Mutating a nanobody against a MerR family regulator

The target is a MerR family transcriptional regulator from Bacteroidota: MRDRVLVSVNEIMIHHQLDDTFINQVENYQLVSFVIKNSQKFIIADEMPRMEKIIRLHYDLDINMEGIEVIKNMLDRMEALQDEVRKLQNRLNIYE

The starting nanobody, numbered sequentially along its chain, is: QVKLQESGGGLVQPGESLTLSCAVSVRGLSIYAMGWYRQAPGKQREMVASIYESGFTLYLDSVKGRFTVSRDNTKNTVKLQMNSLKPEDTAIYYCNAYIEDYDRYDDYWGQGTQVTVSS

Co-folded model of the target and the binder:
């Protein structure tokens, strides 16, 4: 359900007081996925926690986009490892 | 344990107002988003309104300007003020919470409350 709801990037920019430069950097570093509809940018609502985390890292903690990209890659790796652990646990439960 | 308790549904006339309320009981977890979905007979469940921890709000286009979502983070409650109700707003309304457990987010749902707008 949440991953099918589109959130307007313009509305996010107004609420968080972001400019086009920041949005372009988020897109250039592929930090979240954008969807184009009627020549306007959206993100899937499931991406909102990641988007708001990126905003906090950049504006509250003064981390540049290169640092945020490293953080994103580390979090993505951790999530993938957690998924693999779950898969291995499920296979062990089948034989027990 | 996550429990969601809705209240405030009922039968009203077109143009009238209702306020839905939902209390979310959770220990040790962070509630990222709270909101309301609805499902009419024979239709898919749809998002009506969501409010995020940051205060960002999201609304279904057909309810913009008529419905207002708000949350109280100290009481973990979400409210939906529904003004200018129409027969097409008739549905079961479900409270929703999007809760973070470490890096994972899951949706939790209430049992639903009926809203009926007579024609």
């Amino acid at each position: 359900m949440r991953d099918r709801v589109l959130v307007s990037v313009n509305e996010i920019m107004i609420h968080h007081q972001l400019d086009d430069t920041f949005i372009n950097q988020v897109e250039n570093y592929q930090l979240v996925s954008f969807v184009i509809k009627n020549s306007q940018k959206f993100i899937i609502a499931d991406e909102m926690p990641r988007m708001e985390k990126i905003i906090r890292l950049h504006y509250d903690l003064d981390i540049n986009m290169e640092g945020i990209e490293v953080i994103k890659n580390m979090l993505d790796r951790m999530e993938a490892l957690q998924d693999e652990v779950r898969k291995l646990q499920n296979r062990l439960n089948i034989y027990e | 344990q996550v429990k969601l308790q809705e209240s405030g549904g009922g039968l009203v006339q077109p143009g009238e107002s209702l306020t839905l309320s939902c209390a979310v009981s959770v220990r040790g977890l962070s509630i990222y988003a709270m909101g309301w979905y609805r499902q009419a007979p024979g239709k898919q469940r749809e998002m009506v309104a969501s409010i995020y921890e940051s205060g960002f709000t999201l609304y279904l286009d057909s309810v913009k300007g008529r419905f207002t979502v708000s949350r109280d983070n100290t009481k973990n409650t979400v409210k939906l003020q529904m003004n200018s109700l129409k027969p097409e707003d008739t549905a079961i309304y479900y409270c929703n919470a999007y809760i973070e457990d470490y890096d994972r987010y899951d949706d939790y749902w209430g049992q639903g409350t009926q809203v009926t707008v007579s024609s």

All structures here, and all verdicts on whether a mutation strengthens, weakens or maintains binding, come from computation rather than measurement.

The first mutant carries Y98→L in CDR3, where the tyrosine rests against target R2 and P49. It is predicted to bind more tightly than the starting design and becomes the template. Leucine keeps the contact with R2 and gives up P49, while nanobody D103 moves near the like-charged target E79. A smaller side chain may fit more easily here, but the contacts do not explain the gain.

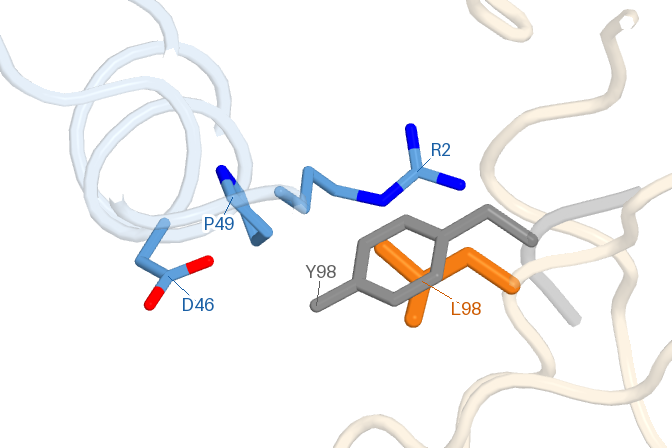
Y98→L with target R2, D46 and P49; in the close-ups, the old side chain is gray, the new one orange and the target's residues blue. These views use one predicted model apiece and draw its polar contacts as dashes; the text counts only contacts that most of the models share.

Y102→F removes the hydroxyl from a CDR3 tyrosine that only grazes target K53 and Q82. Predicted affinity is essentially unchanged, so the template stays. The phenylalanine settles against target L75 and M78, a reasonable hydrophobic match that brings no clear benefit by itself.

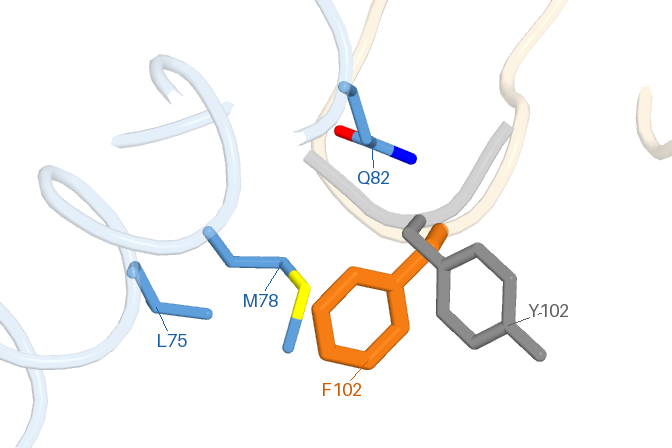
Y102→F with target L75, M78 and Q82.

The next mutant combines S50→K in CDR2 with R104→D in CDR3. S50 lightly brushes target R2, while R104 forms a salt bridge with target D83 and lies against Q82 and the like-charged R86. The modelled interaction gets weaker. Neither new residue holds a stable contact, nanobody N96 and L98 lose hold of target R2, and nanobody D103 loses a salt bridge to target R50. Repulsion could arise at either site, lysine near R2 or aspartate near D83, and the two effects cannot be separated.

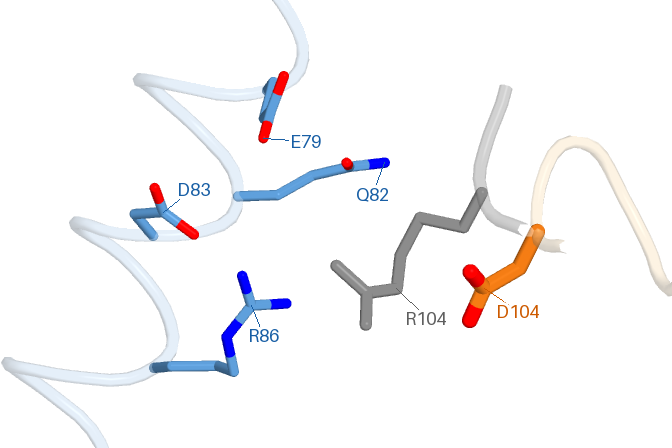
R104→D with target E79, Q82, D83 and R86.

Y105→L replaces a CDR3 ring that sits against target P49. This mutation is expected to reduce affinity. Leucine still reaches P49, but nanobody Y32 loses its packing with target M48, L98 leaves target R2, and the bridge from D103 to target R50 disappears. Aromatic rings stack well on proline, and this one may also steady the surrounding loops.

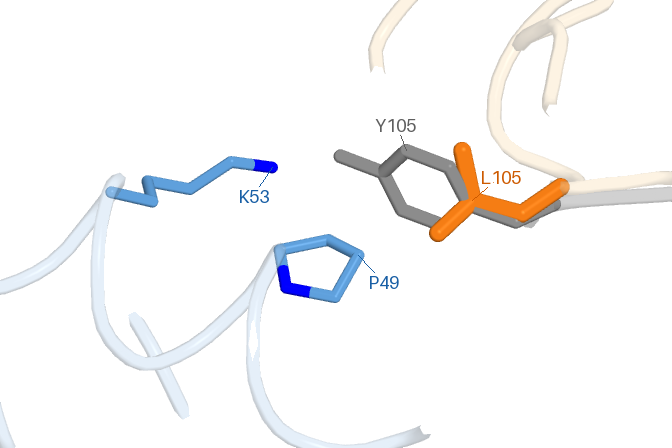
Y105→L with target P49 and K53.

N96→Y is paired with Y102→F, both in CDR3. N96 hydrogen-bonds to target R2, and Y102 has its faint contacts with target K53 and Q82. Binding is predicted to stay about the same, and neither mutation is kept. Neither new ring makes a lasting contact, and nanobody R104 slips off target R86. The hydrogen bond from N96 therefore looks dispensable.

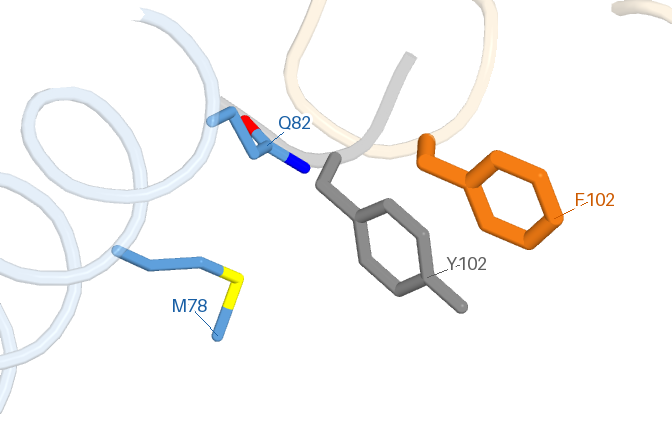
Y102→F with target M78 and Q82.

R104→I puts a branched hydrophobic residue in place of the arginine that bridges to target D83 and touches Q82 and R86. The modelled interaction holds roughly level, leaving the template as it is. Isoleucine retains only the Q82 contact. Losing the attraction to D83 may be offset by losing the repulsion from R86.

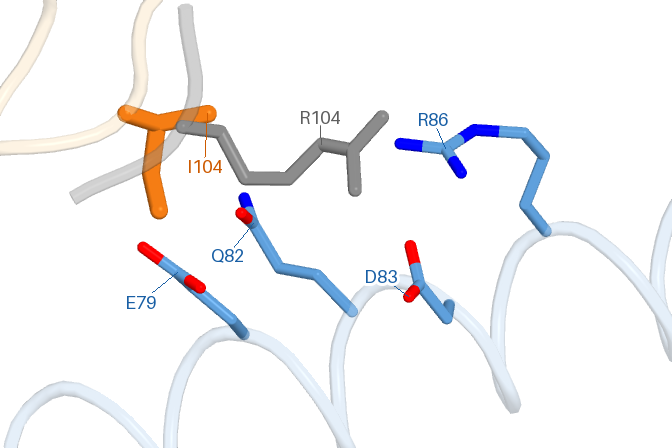
R104→I with target E79, Q82, D83 and R86.

D107→E lengthens a CDR3 side chain that forms a salt bridge with target R2. Little change in affinity is expected, and the mutation is set aside. Glutamate only skims R2, and nanobody L98 loses its contact there too. Keeping the charge does not preserve the bridge, but this bridge apparently contributes little.

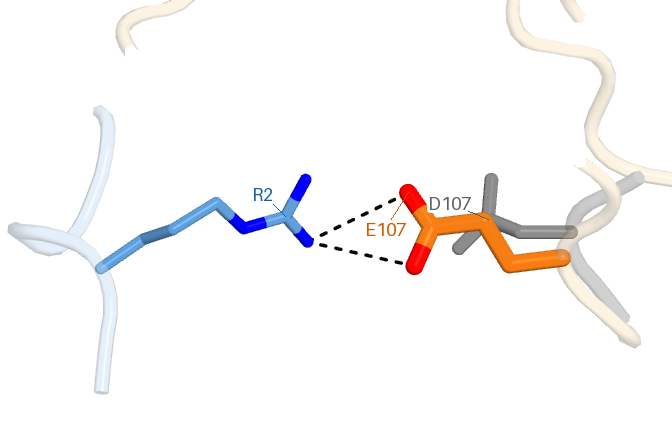
D107→E with target R2.

L58→Y in CDR2 is tested together with Y102→F. L58 lies against target V7 in a strand, while Y102 is at the fringe of target K53 and Q82. The mutant is predicted to bind more tightly, and the template takes both mutations alongside L98. Y58 now covers target V5, F102 meets target M78, and nanobody framework residue M47 gains contact with target R2. Since Y102→F alone was neutral, the larger ring at 58 is the likelier contributor, perhaps by seating the target's N-terminal segment better, although the two may cooperate.

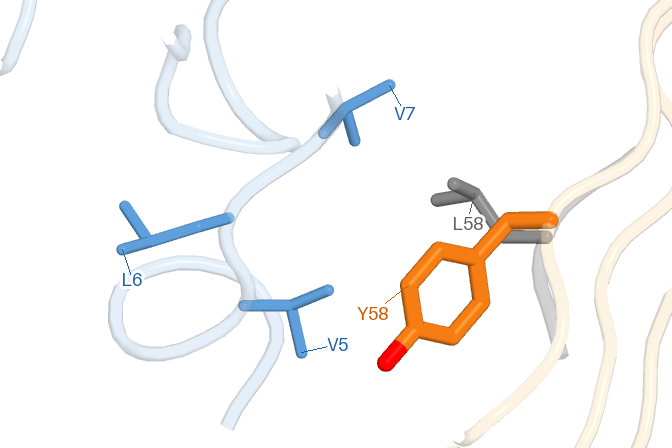
L58→Y with target V5, L6 and V7.

Y32→R alters a CDR1 tyrosine that nestles against target M48, P49 and E52 and hydrogen-bonds to both the M48 backbone and E52. Weaker binding is predicted. Arginine makes none of these contacts and ends up near the positive target R56. Nanobody E53 gains a salt bridge to R56, S54 a hydrogen bond to target H15, and L98 a contact with target P49. These seemingly cannot replace a residue that supplies both a flat surface and a well-placed hydroxyl.

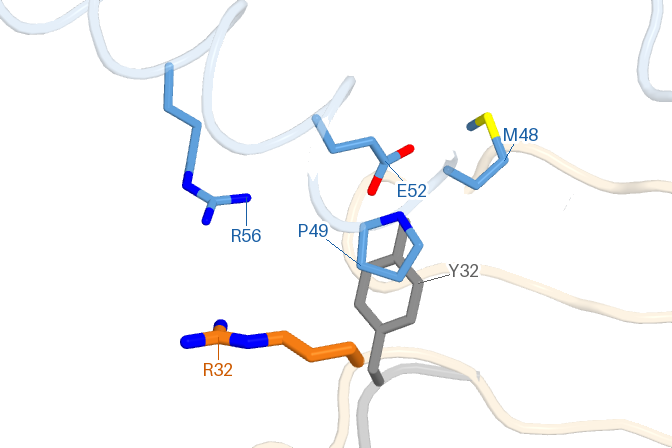
Y32→R with target M48, P49, E52 and R56.

Y32→P changes the same tyrosine, this time with Y52→F in CDR2, where the original ring leans on target M48. The modelled interaction gets much weaker. Proline touches only target P49, and F52 contacts target M48 and E52. Nanobody M47 and L98 leave target R2, and K64 loses its salt bridge to target E11, although new interactions appear, including a bridge from E100 to target K53. The missing hydrogen bonds of Y32 are a plausible cause, but proline's backbone constraint or the lost hydroxyl at 52 could also matter.

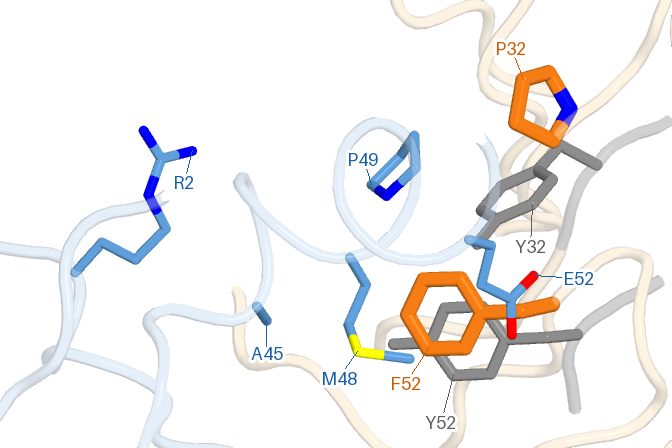
Y32→P and Y52→F with target R2, A45, M48, P49 and E52.

Another mutant joins S54→K in CDR2 with R104→W. S54 hydrogen-bonds to target E52 and, through a backbone bond, to H15; in this template R104 lies against target R86. The pair is expected to reduce affinity sharply. No reliable binding arrangement emerges, so there are no new contacts to interpret. Both replacements add bulk, and either could be responsible.

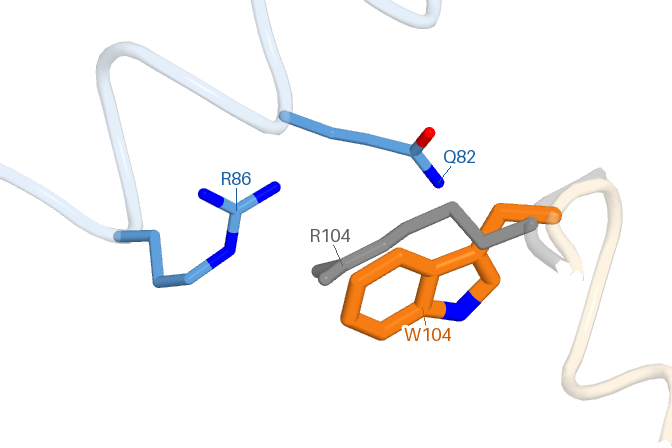
R104→W with target Q82 and R86, the mutant superimposed on the template's pose.

S54→N changes only the serine that links target H15 and E52. This mutant is predicted to bind far more weakly, and its placement on the target is again uncertain. Asparagine is polar and only modestly larger, which suggests that the site needs the small size and hydrogen-bond geometry of serine. S54→K might thus have been enough to account for the preceding result.

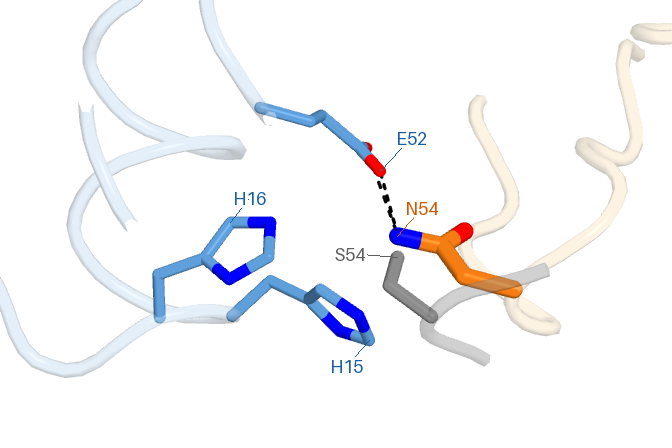
S54→N with target H15, H16 and E52.

Y58→V shrinks the CDR2 residue that covers target V5. The modelled interaction weakens. Valine touches target V7, as the original leucine did, while nanobody framework residues Y37 and M47 lose their contacts with target M1 and R2. This supports the idea that a large ring at 58 helps hold the target's N-terminus against the framework.

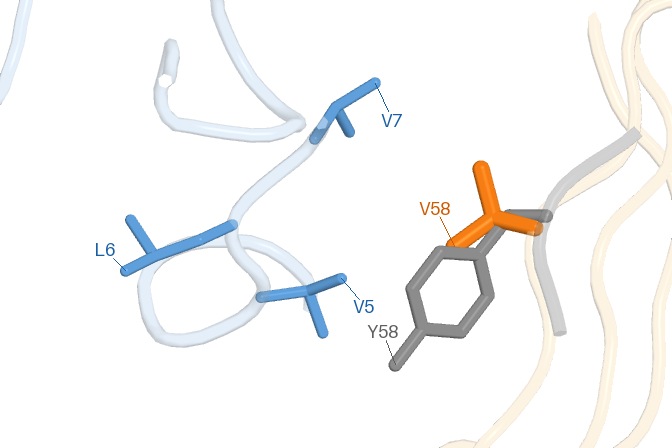
Y58→V with target V5, L6 and V7.

Y52→I exchanges the ring beside target M48 for a side chain that branches close to the backbone. A large loss of affinity is expected, and the model cannot place the nanobody with confidence. Hydrophobicity alone appears insufficient here, though without a trustworthy structure the cause stays uncertain.

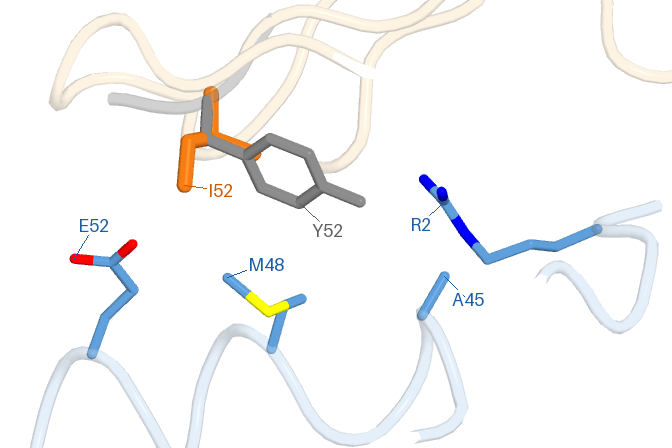
Y52→I with target R2, A45, M48 and E52.

R104→Y replaces the arginine lying against target R86 with an uncharged, polar ring. Predicted binding is about equal to the template's, and the mutation is not adopted. Tyrosine spreads over target Q82, D83 and R86 and hydrogen-bonds to the latter two, while nanobody D103 gains contact with target E79. Richer contacts need not improve a prediction, possibly because these polar groups are just as well satisfied by water.

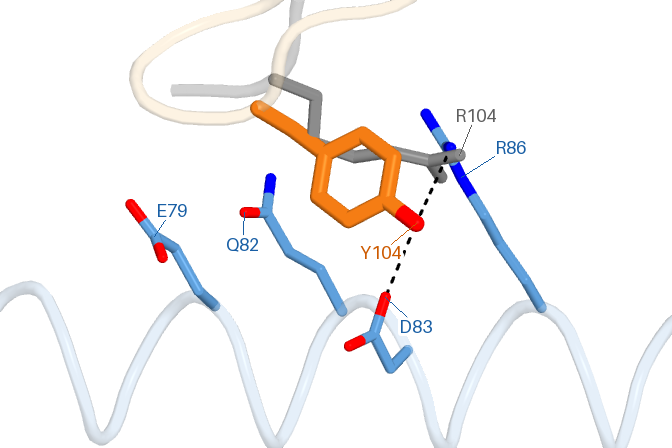
R104→Y with target E79, Q82, D83 and R86.

Y52→R puts a positive charge where the tyrosine meets target M48. The modelled interaction becomes far weaker. Arginine still reaches M48, and nanobody D106 gains a salt bridge to target R86, but Y32 loses its packing with M48 and N96 its hydrogen bond to target R2. A flexible, charged side chain is probably a poor substitute for a ring beside this methionine.

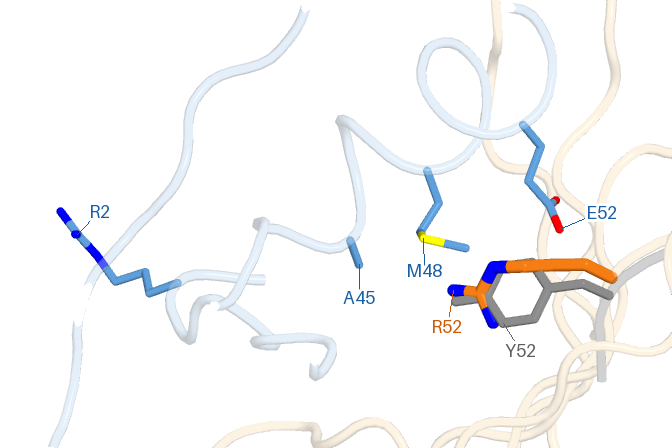
Y52→R with target R2, A45, M48 and E52.

Y52→L tries a different hydrophobic shape at the same contact with target M48. It is predicted to bind more weakly, though the loss is smaller than with isoleucine or arginine. Leucine keeps M48, and nanobody Y58 gains target V7 and A45, while M47 loses target R2 and R104 loses target R86. Leucine may imitate part of the ring's surface without positioning its neighbours as tyrosine does.

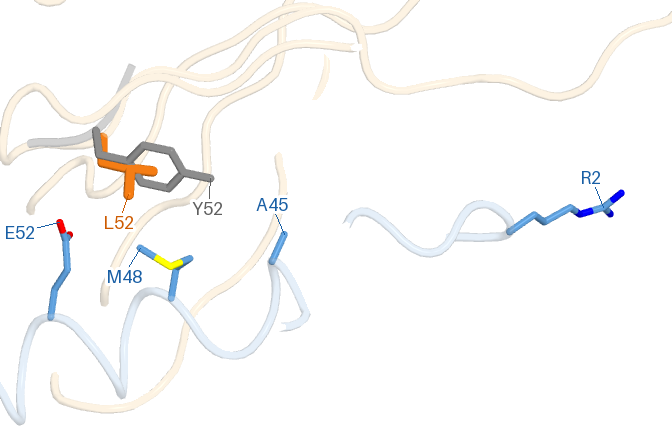
Y52→L with target R2, A45, M48 and E52.

D103→V removes a CDR3 charge that, in this template, forms a salt bridge with target K53 but also sits near the negative target E79. The mutation is expected to enhance affinity and joins the template. Valine lies against target M78 and E79, and a backbone hydrogen bond links it to Q82. Nanobody D101 gains its own backbone bond to Q82 and a salt bridge to target R86, and F102 also comes against Q82. Relieving the repulsion and adding a small hydrophobic surface probably lets the loop settle along this helix, outweighing the lost bridge.

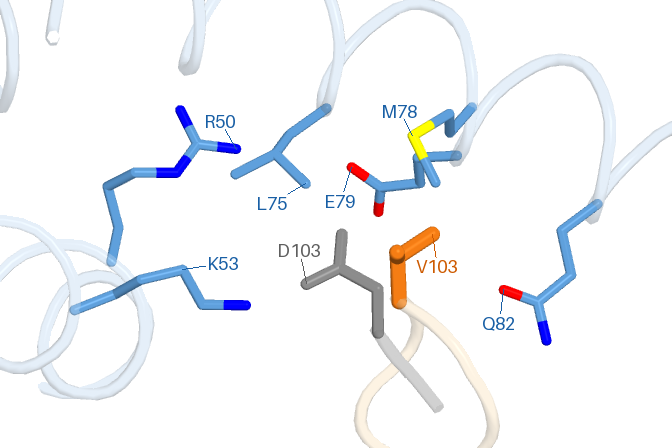
D103→V with target R50, K53, L75, M78, E79 and Q82.

The best design carries L58→Y, Y98→L, Y102→F and D103→V. It has a confidently modelled interface and is predicted to bind far more tightly than the starting nanobody.

Its sequence is: QVKLQESGGGLVQPGESLTLSCAVSVRGLSIYAMGWYRQAPGKQREMVASIYESGFTYYLDSVKGRFTVSRDNTKNTVKLQMNSLKPEDTAIYYCNALIEDFVRYDDYWGQGTQVTVSS

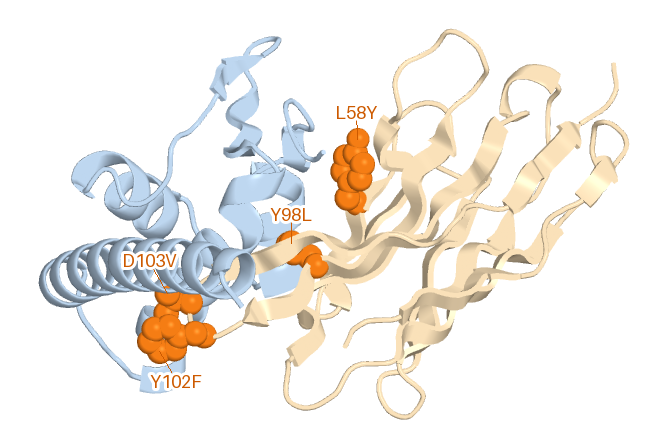
The final complex, with the target pale blue, the nanobody pale orange and the side chains that differ from the start as orange spheres.

Against this target, the predictions favor keeping nanobody Y32, Y52 and Y105 around target M48 and P49, and a small serine at 54 between target H15 and E52. Every mutant that alters one of these has lower predicted affinity. Nanobody F56 also contacts target V7, E11, I12, H15 and M48, but its importance is untested. Near the target's N-terminus, the models prefer a large aromatic residue at nanobody position 58 and leucine over tyrosine at 98. Along the target helix bearing M78, E79 and Q82, they favor a small hydrophobic residue at nanobody position 103, with phenylalanine accepted at 102.

Nanobody positions 96, 104 and 107 look more tolerant, and gaining or losing polar contacts there makes little predicted difference on its own. The predictions argue against aspartate at 103 beside target E79, arginine at 32 or 52, a larger side chain at 54, and trading the tyrosines around target M48 and P49 for aliphatic residues.